Side chains at the interface of a minibinder and a bacterial monooxygenase family protein

The starting design was a minibinder of 93 residues, with four helices contributing to its interface. It sat against two short helical stretches and the neighbouring loops of its target, an antibiotic biosynthesis monooxygenase family protein from Gammaproteobacteria.

The target sequence: MYTVLYRWKIHHGKQDAFISGWEVITDHYLANHGALGARLHKISDNNFAAYAQWASKEARDIAFSLNDAPQQAVEKMQESIISSLYPIEMYVISDKLNYNKAKQSNA

The starting design: NSKKKRKINQKRFKKFLKILLAQDEGDSLEEFEKIAEKAFDPFMKASKIKDQKERLLAFLEVMKKAVDAKGSEKAKKNYEDLKAGYENAIANQ

Here is the predicted structure of the unmutated complex.
């Protein structure tokens, strides 16, 4: 499983706009492009991180190549961002997350 | 303008298709263009389907045909990776 860590610094007072835009964009990739899920984290009032999961790097690259996410959400998110760090690309080599909760929710 | 929008969509589709098919400089450009020409209108038709399950299944059919025409193991792997994600999305409807 291929995973990506995103990190952003957000304009003061733009946190709700950022979160809303991120949710719409993330829902789009979940619903249309085979994304495996993502989690948004608050580091501080103006610093956020997201952890996103994909079947492979190639699957993510293919999904993003269409550039078809809802434009209003993309603009809302981009306007909220002061800066972003380079994404950290990772591969899962050991997994200790609670897999049984995911199986129970699918049952 | 619909002609401008079609040209933009074709450019985006070819970028998508080059990545899906793992097209590189050693591969036949003529064969790629034939695959792309055949696949574009079915892809655009699939993209207009409103029901998510039907749309994702239609996308998988278009991609499968393109990948089969390319025939490479890397294109087949890329297809299977996307299919896994699409099937996960359909199951969570």
């Amino acid at each position: 499983m291929y995973t990506v860590l995103y990190r952003w610094k957000i304009h003061h007072g733009k946190q709700d706009a950022f979160i809303s835009g991120w949710e719409v964009i993330t829902d789009h990739y979940l619903a249309n492009h085979g994304a495996l899920g993502a989690r948004l984290h608050k580091i501080s009032d103006n610093n956020f991180a997201a952890y996103a999961q994909w079947a492979s790097k190639e699957a993510r690259d293919i999904a993003f190549s269409l550039n078809d996410a809802p434009q209003q959400a993309v603009e809302k998110m981009q306007e909220s961002i002061i800066s972003s760090l380079y994404p950290i690309e990772m591969y899962v080599i050991s997994d200790k997350l609670n897999y049984n909760k995911a199986k129970q929710s699918n049952a | 303008n619909s002609k401008k929008k079609r040209k933009i969509n074709q450019k985006r589709f070819k970028k998508f298709l080059k990545i899906l098919l793992a097209q590189d400089e050693g591969d036949s450009l003529e064969e790629f263009e034939k695959i792309a020409e055949k696949a574009f209108d079915p892809f655009m038709k699939a993209s207009k389907i409103k029901d998510q399950k039907e749309r994702l299944l239609a996308f998988l059919e278009v991609m499968k045909k393109a990948v089969d025409a390319k025939g490479s193991e890397k294109a087949k792997k890329n297809y299977e990776d996307l299919k896994a994600g699409y099937e996960n999305a359909i199951a969570n409807q």

The binder's F16, I19, L20 and L82 gathered around target I62, while its F16 and F43 covered target L66. Binder helix 3 met target A31 and N32, and helix 4 reached target H33, G34 and L36. All structures and binding outcomes here were estimated by computation, and none was measured. Each round mutated the best design so far, the incumbent.

In round 1, Q52P with L57D was predicted to be harmful. Binder Q52 had hydrogen-bonded to the backbone of target A31, whereas L57 had no steady partner. The variant could not be placed with confidence. Proline cannot donate that bond, though the effects of the two mutations were not separated.

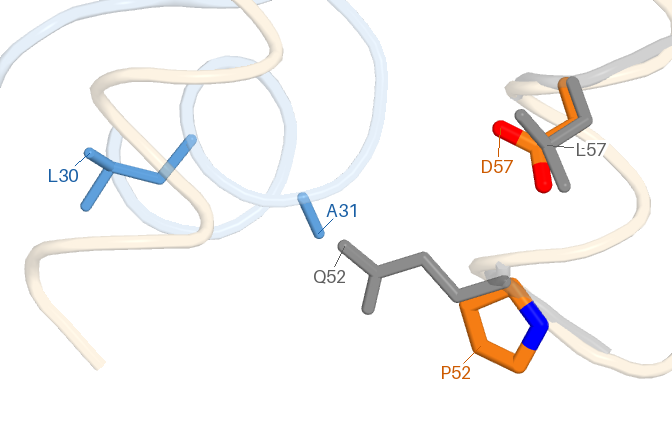
Q52P and L57D laid onto the earlier pose near target L30 and A31, with old side chains gray, new ones orange and target residues blue. These views use one predicted model apiece and draw its polar contacts as dashes; only those that persist from model to model count as bonds in the text.

Round 2 tried L82W, also predicted to be harmful. This helix 4 leucine had rested against target A59 and I62, and with tryptophan no reliable arrangement emerged. The double ring was probably too large for the space.

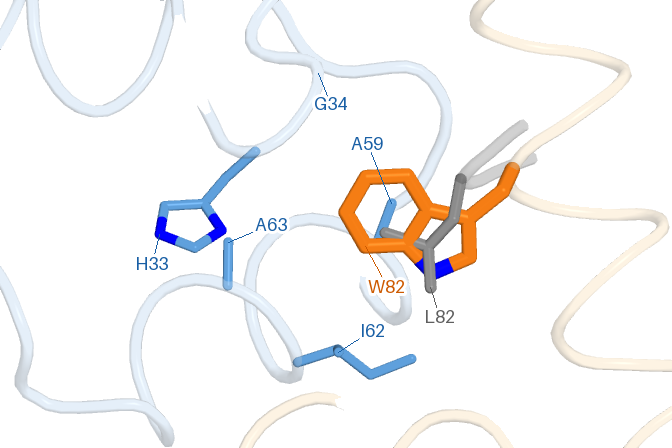
L82W beside target H33, G34, A59, I62 and A63.

Round 3 paired Q52P with L56E, and the prediction was harmful. Besides removing the glutamine that held target A31, it put a charge where binder L56 had lain against target N32. Either change might explain the uncertain placement that followed.

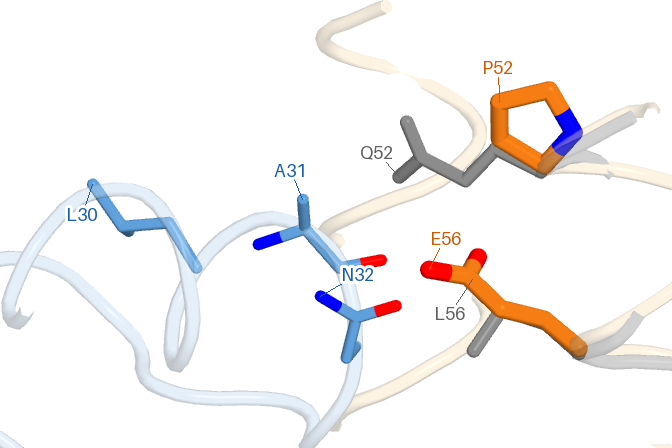
Q52P and L56E overlaid on the earlier pose near target L30, A31 and N32.

In round 4, R12W with S47R was predicted to be very helpful. On helix 1, R12 had only grazed the target, but tryptophan lay against target L66 and N67. On helix 2, S47 had lacked a steady partner, but arginine formed a salt bridge with target D68. Binder F59 also gained contact with target L66, and binder Y86 a hydrogen bond to the backbone of target N32. Added burial and charge pairing may both have contributed. This became the incumbent.

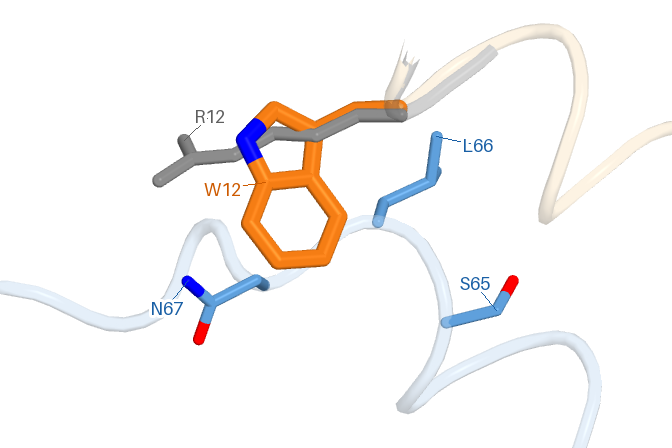
R12W beside target S65, L66 and N67.

Round 5, F13W with Y86R, was predicted to be very harmful. Binder F13 had merely brushed target L66, while Y86 had covered target H33 and G34 and bonded to the N32 backbone. No convincing complex remained, possibly because arginine was a poor substitute for a flat ring against that loop.

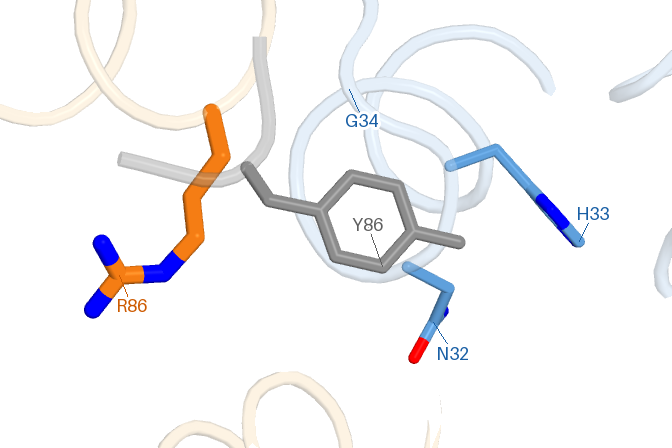
Y86R overlaid on the earlier pose near target N32, H33 and G34.

W12K with R55K, in round 6, was predicted to be harmless. Binder K55 kept the hydrogen bond to target N32, but K12 scarcely reached target L66. Binder Q52 traded packing against target A31 for a bond to N32, and binder F59 and N88 lost their packing. The tryptophan therefore looked dispensable in this pairing. With no clear gain, the incumbent stayed.

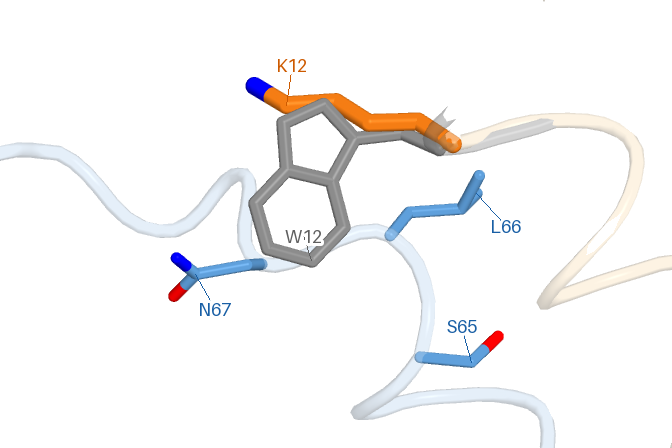
W12K beside target S65, L66 and N67.

For L20F in round 7, the prediction was very harmful. The helix 1 leucine had touched target I62, and the variant found no dependable fit. Both side chains are hydrophobic, so shape presumably mattered.

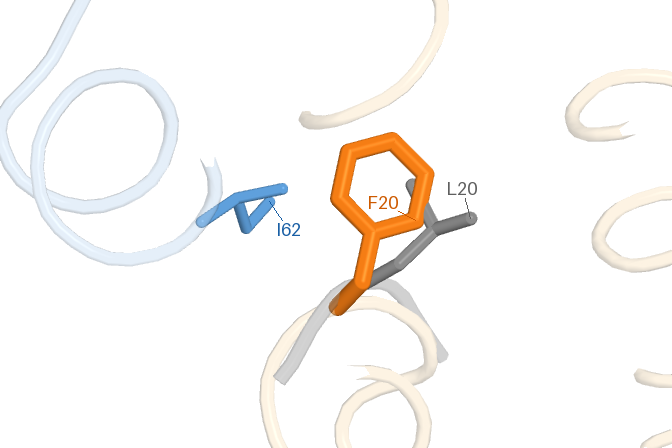
L20F overlaid on the earlier pose beside target I62.

Round 8 combined K15S and G85F, predicted to be very harmful. Binder K15 had lightly touched target S65, and binder G85 had skimmed target G34 and L36. The binder's position became uncertain. A glycine with little contact may still allow a close approach that a ring would block.

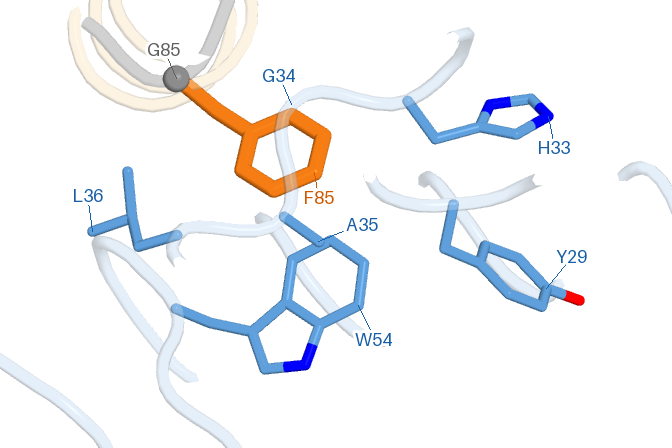
G85F overlaid on the earlier pose near target H33, G34, L36 and W54.

Round 9 brought N78R, predicted to be harmful. Arginine kept the asparagine's contacts with target E58 and I62, but made no salt bridge. Meanwhile binder D81 came close to target E58, and repulsion between those acids may explain the setback.

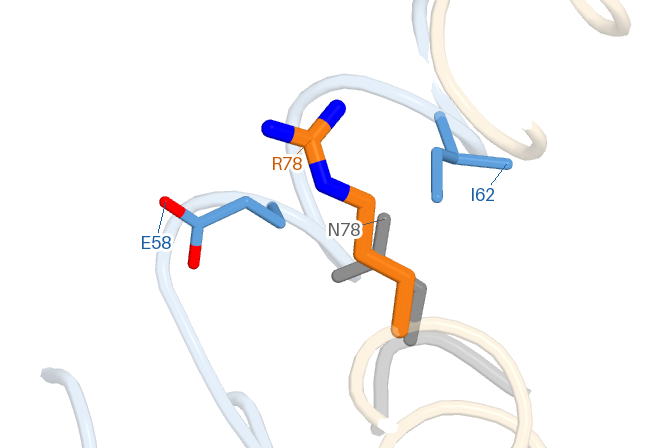
N78R beside target E58 and I62.

In round 10, L56V was predicted to be very harmful. The leucine had leaned on target N32, and the valine variant had no trustworthy placement. Valine is shorter and less comfortable in a helix, so either reach or the stability of helix 3 could have suffered.

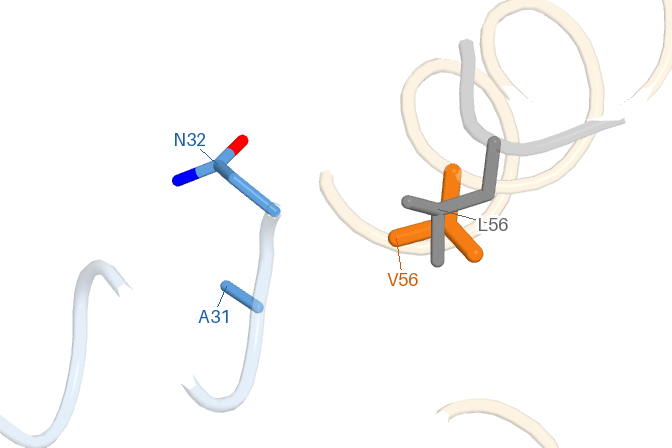
L56V beside target A31 and N32.

I19V with L20R, in round 11, was predicted to be very harmful. Both original residues had contacted target I62, with I19 also meeting target D61. The variant could not be positioned reliably, plausibly because it both trimmed the hydrophobic cluster and pushed a charge into it.

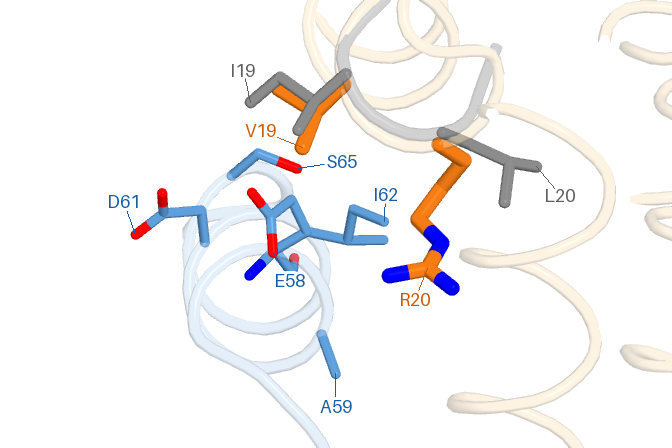
I19V and L20R overlaid on the earlier pose near target E58, D61 and I62.

Round 12 tried N88Q, predicted to be very harmful. Glutamine stayed against target L36 and even added a hydrogen bond to its backbone, but binder Y86 lost its bond to target N32. The longer side chain may have shifted helix 4, although that trade hardly explains so large a penalty.

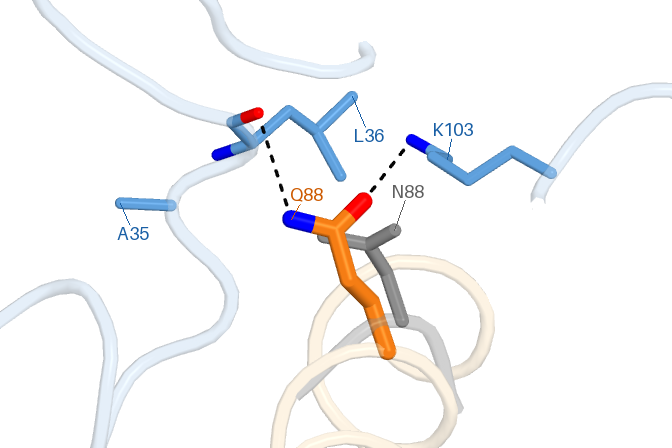
N88Q beside target A35, L36 and K103.

The prediction for G85S in round 13 was also very harmful. Serine pressed against target G34, which glycine had only skimmed, while binder F59 left target L66 and binder Y86 lost its bond to target N32. Together with round 8, this suggested that even a small side chain crowded the loop.

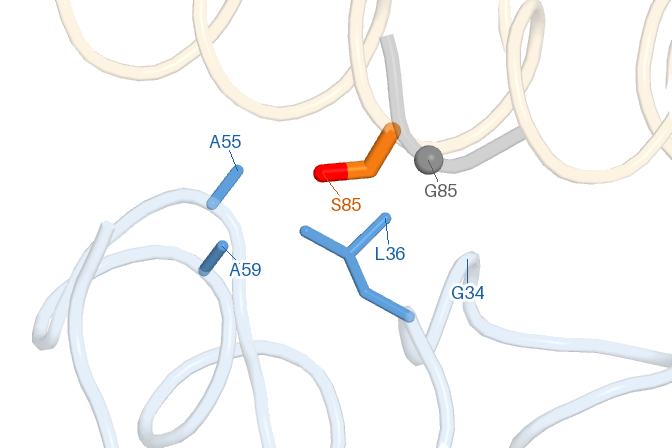
G85S beside target G34, L36, A55 and A59.

In round 14, L20Y with A89K was predicted to be very harmful. Binder L20 had sat against target I62, and A89 had just reached target L30. No reliable complex emerged. Tyrosine may have repeated the trouble with phenylalanine at position 20, though the lysine could also have contributed.

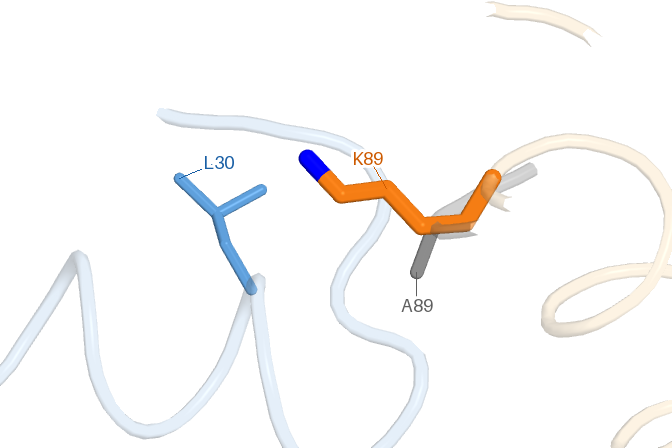
A89K overlaid on the earlier pose beside target L30.

Round 15 tried F16M, predicted to be helpful. Methionine kept the ring's contacts with target I62 and L66. Elsewhere, binder F59 and N78 lost contact with target L66 and I62 respectively, and binder Y86 lost its bond to target N32, so that bond was apparently not essential. The contacts did not explain the gain, though a flexible side chain may have fitted more easily. M16 joined the incumbent.

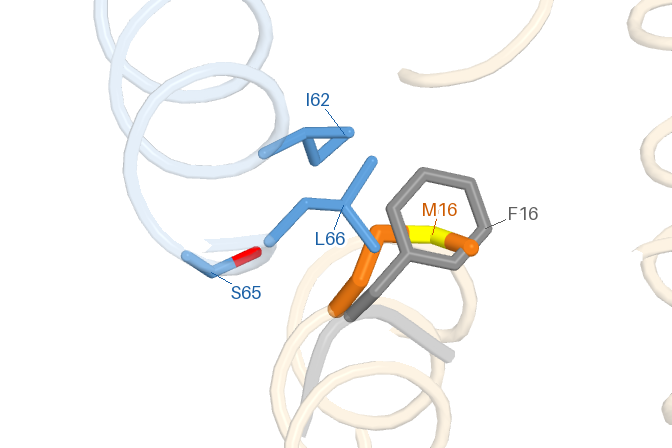
F16M beside target I62, S65 and L66.

In round 17 order mattered less than chemistry; first, however, came round 16, where I19T with L82R was predicted to be very harmful. Binder I19 had met target D61 and I62, and binder L82 had met target A59 and I62. The variant had no credible placement, probably because polar and charged groups suited this largely hydrophobic patch poorly.

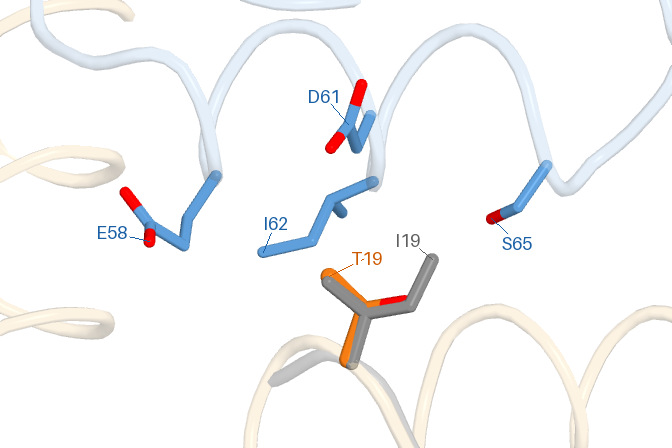
I19T overlaid on the earlier pose near target E58, D61, I62 and S65.

W12R with F59K, in round 17, was predicted to be helpful. The restored arginine kept tryptophan's contacts with target L66 and N67 and added a hydrogen bond to the N67 backbone. Binder F59 had hardly reached target N32, whereas lysine bonded to its backbone. The bond to the backbone of target A31 passed from binder Q52 to R55. Long hydrogen-bond donors plausibly suited these backbone carbonyls, though neither mutation was tried alone. Both entered the incumbent.

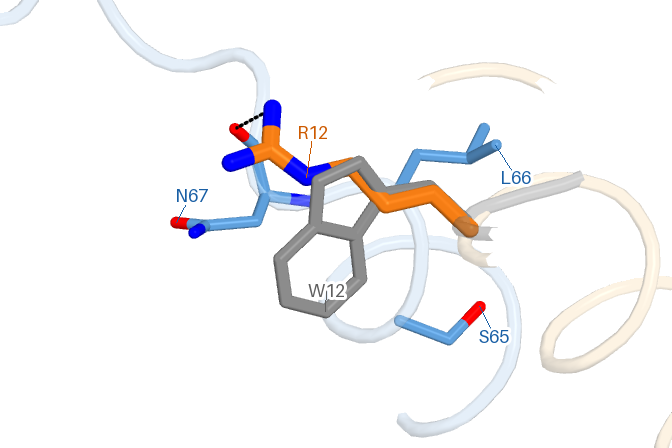
W12R beside target S65, L66 and N67.

Round 18 paired K15T with M16V and was predicted to be harmless. Threonine still met target S65, and valine still met target I62 and L66. Binder R12 lost its backbone bond and binder L82 its contact with target I62, at little apparent net cost. The incumbent stayed.

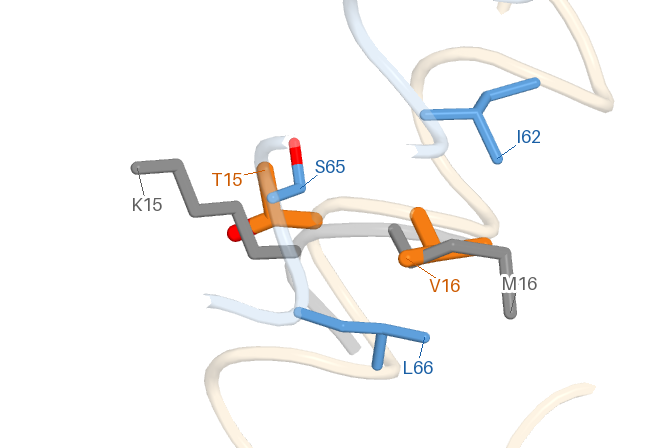
K15T and M16V beside target I62, S65 and L66.

The best design overall came from round 17: NSKKKRKINQKRFKKMLKILLAQDEGDSLEEFEKIAEKAFDPFMKARKIKDQKERLLAKLEVMKKAVDAKGSEKAKKNYEDLKAGYENAIANQ

It carried F16M, S47R and F59K, with position 12 back at arginine. Its interface was modelled with confidence, and it was predicted to bind far better than the start.

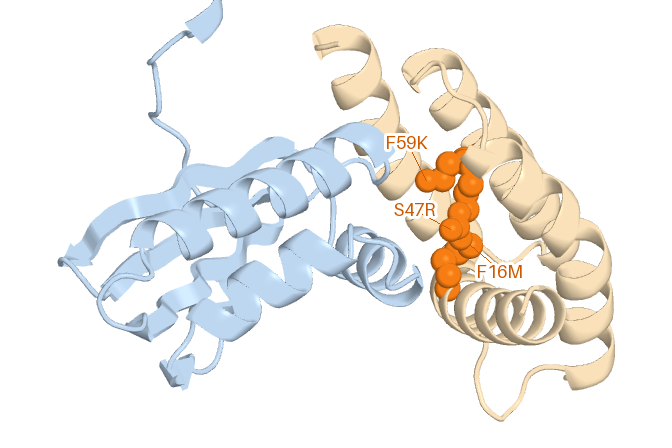
The final complex, with the target pale blue, the binder pale orange and side chains differing from the start as orange spheres.

The predictions favored a closely fitted hydrophobic cluster around target I62 and L66, built from binder M16, I19, L20, F43 and L82. Position 16 tolerated several nonpolar shapes, whereas 20 and 82 did best as leucine. Around target A31 and N32, they favored binder L56 alongside long donors at 55 and 59. Along target H33 to L36, they favored binder G85, Y86 and N88. Arginines at binder 12 and 47 each came in a helpful pair, though the salt bridge from 47 was not among the final contacts. The things to avoid, by these predictions, were aromatic rings at 20 or 82, any side chain at 85, valine at 56, arginine at 78 and glutamine at 88. Charges in the hydrophobic cluster and proline at 52 also looked unfavorable, although they were only tried in pairs.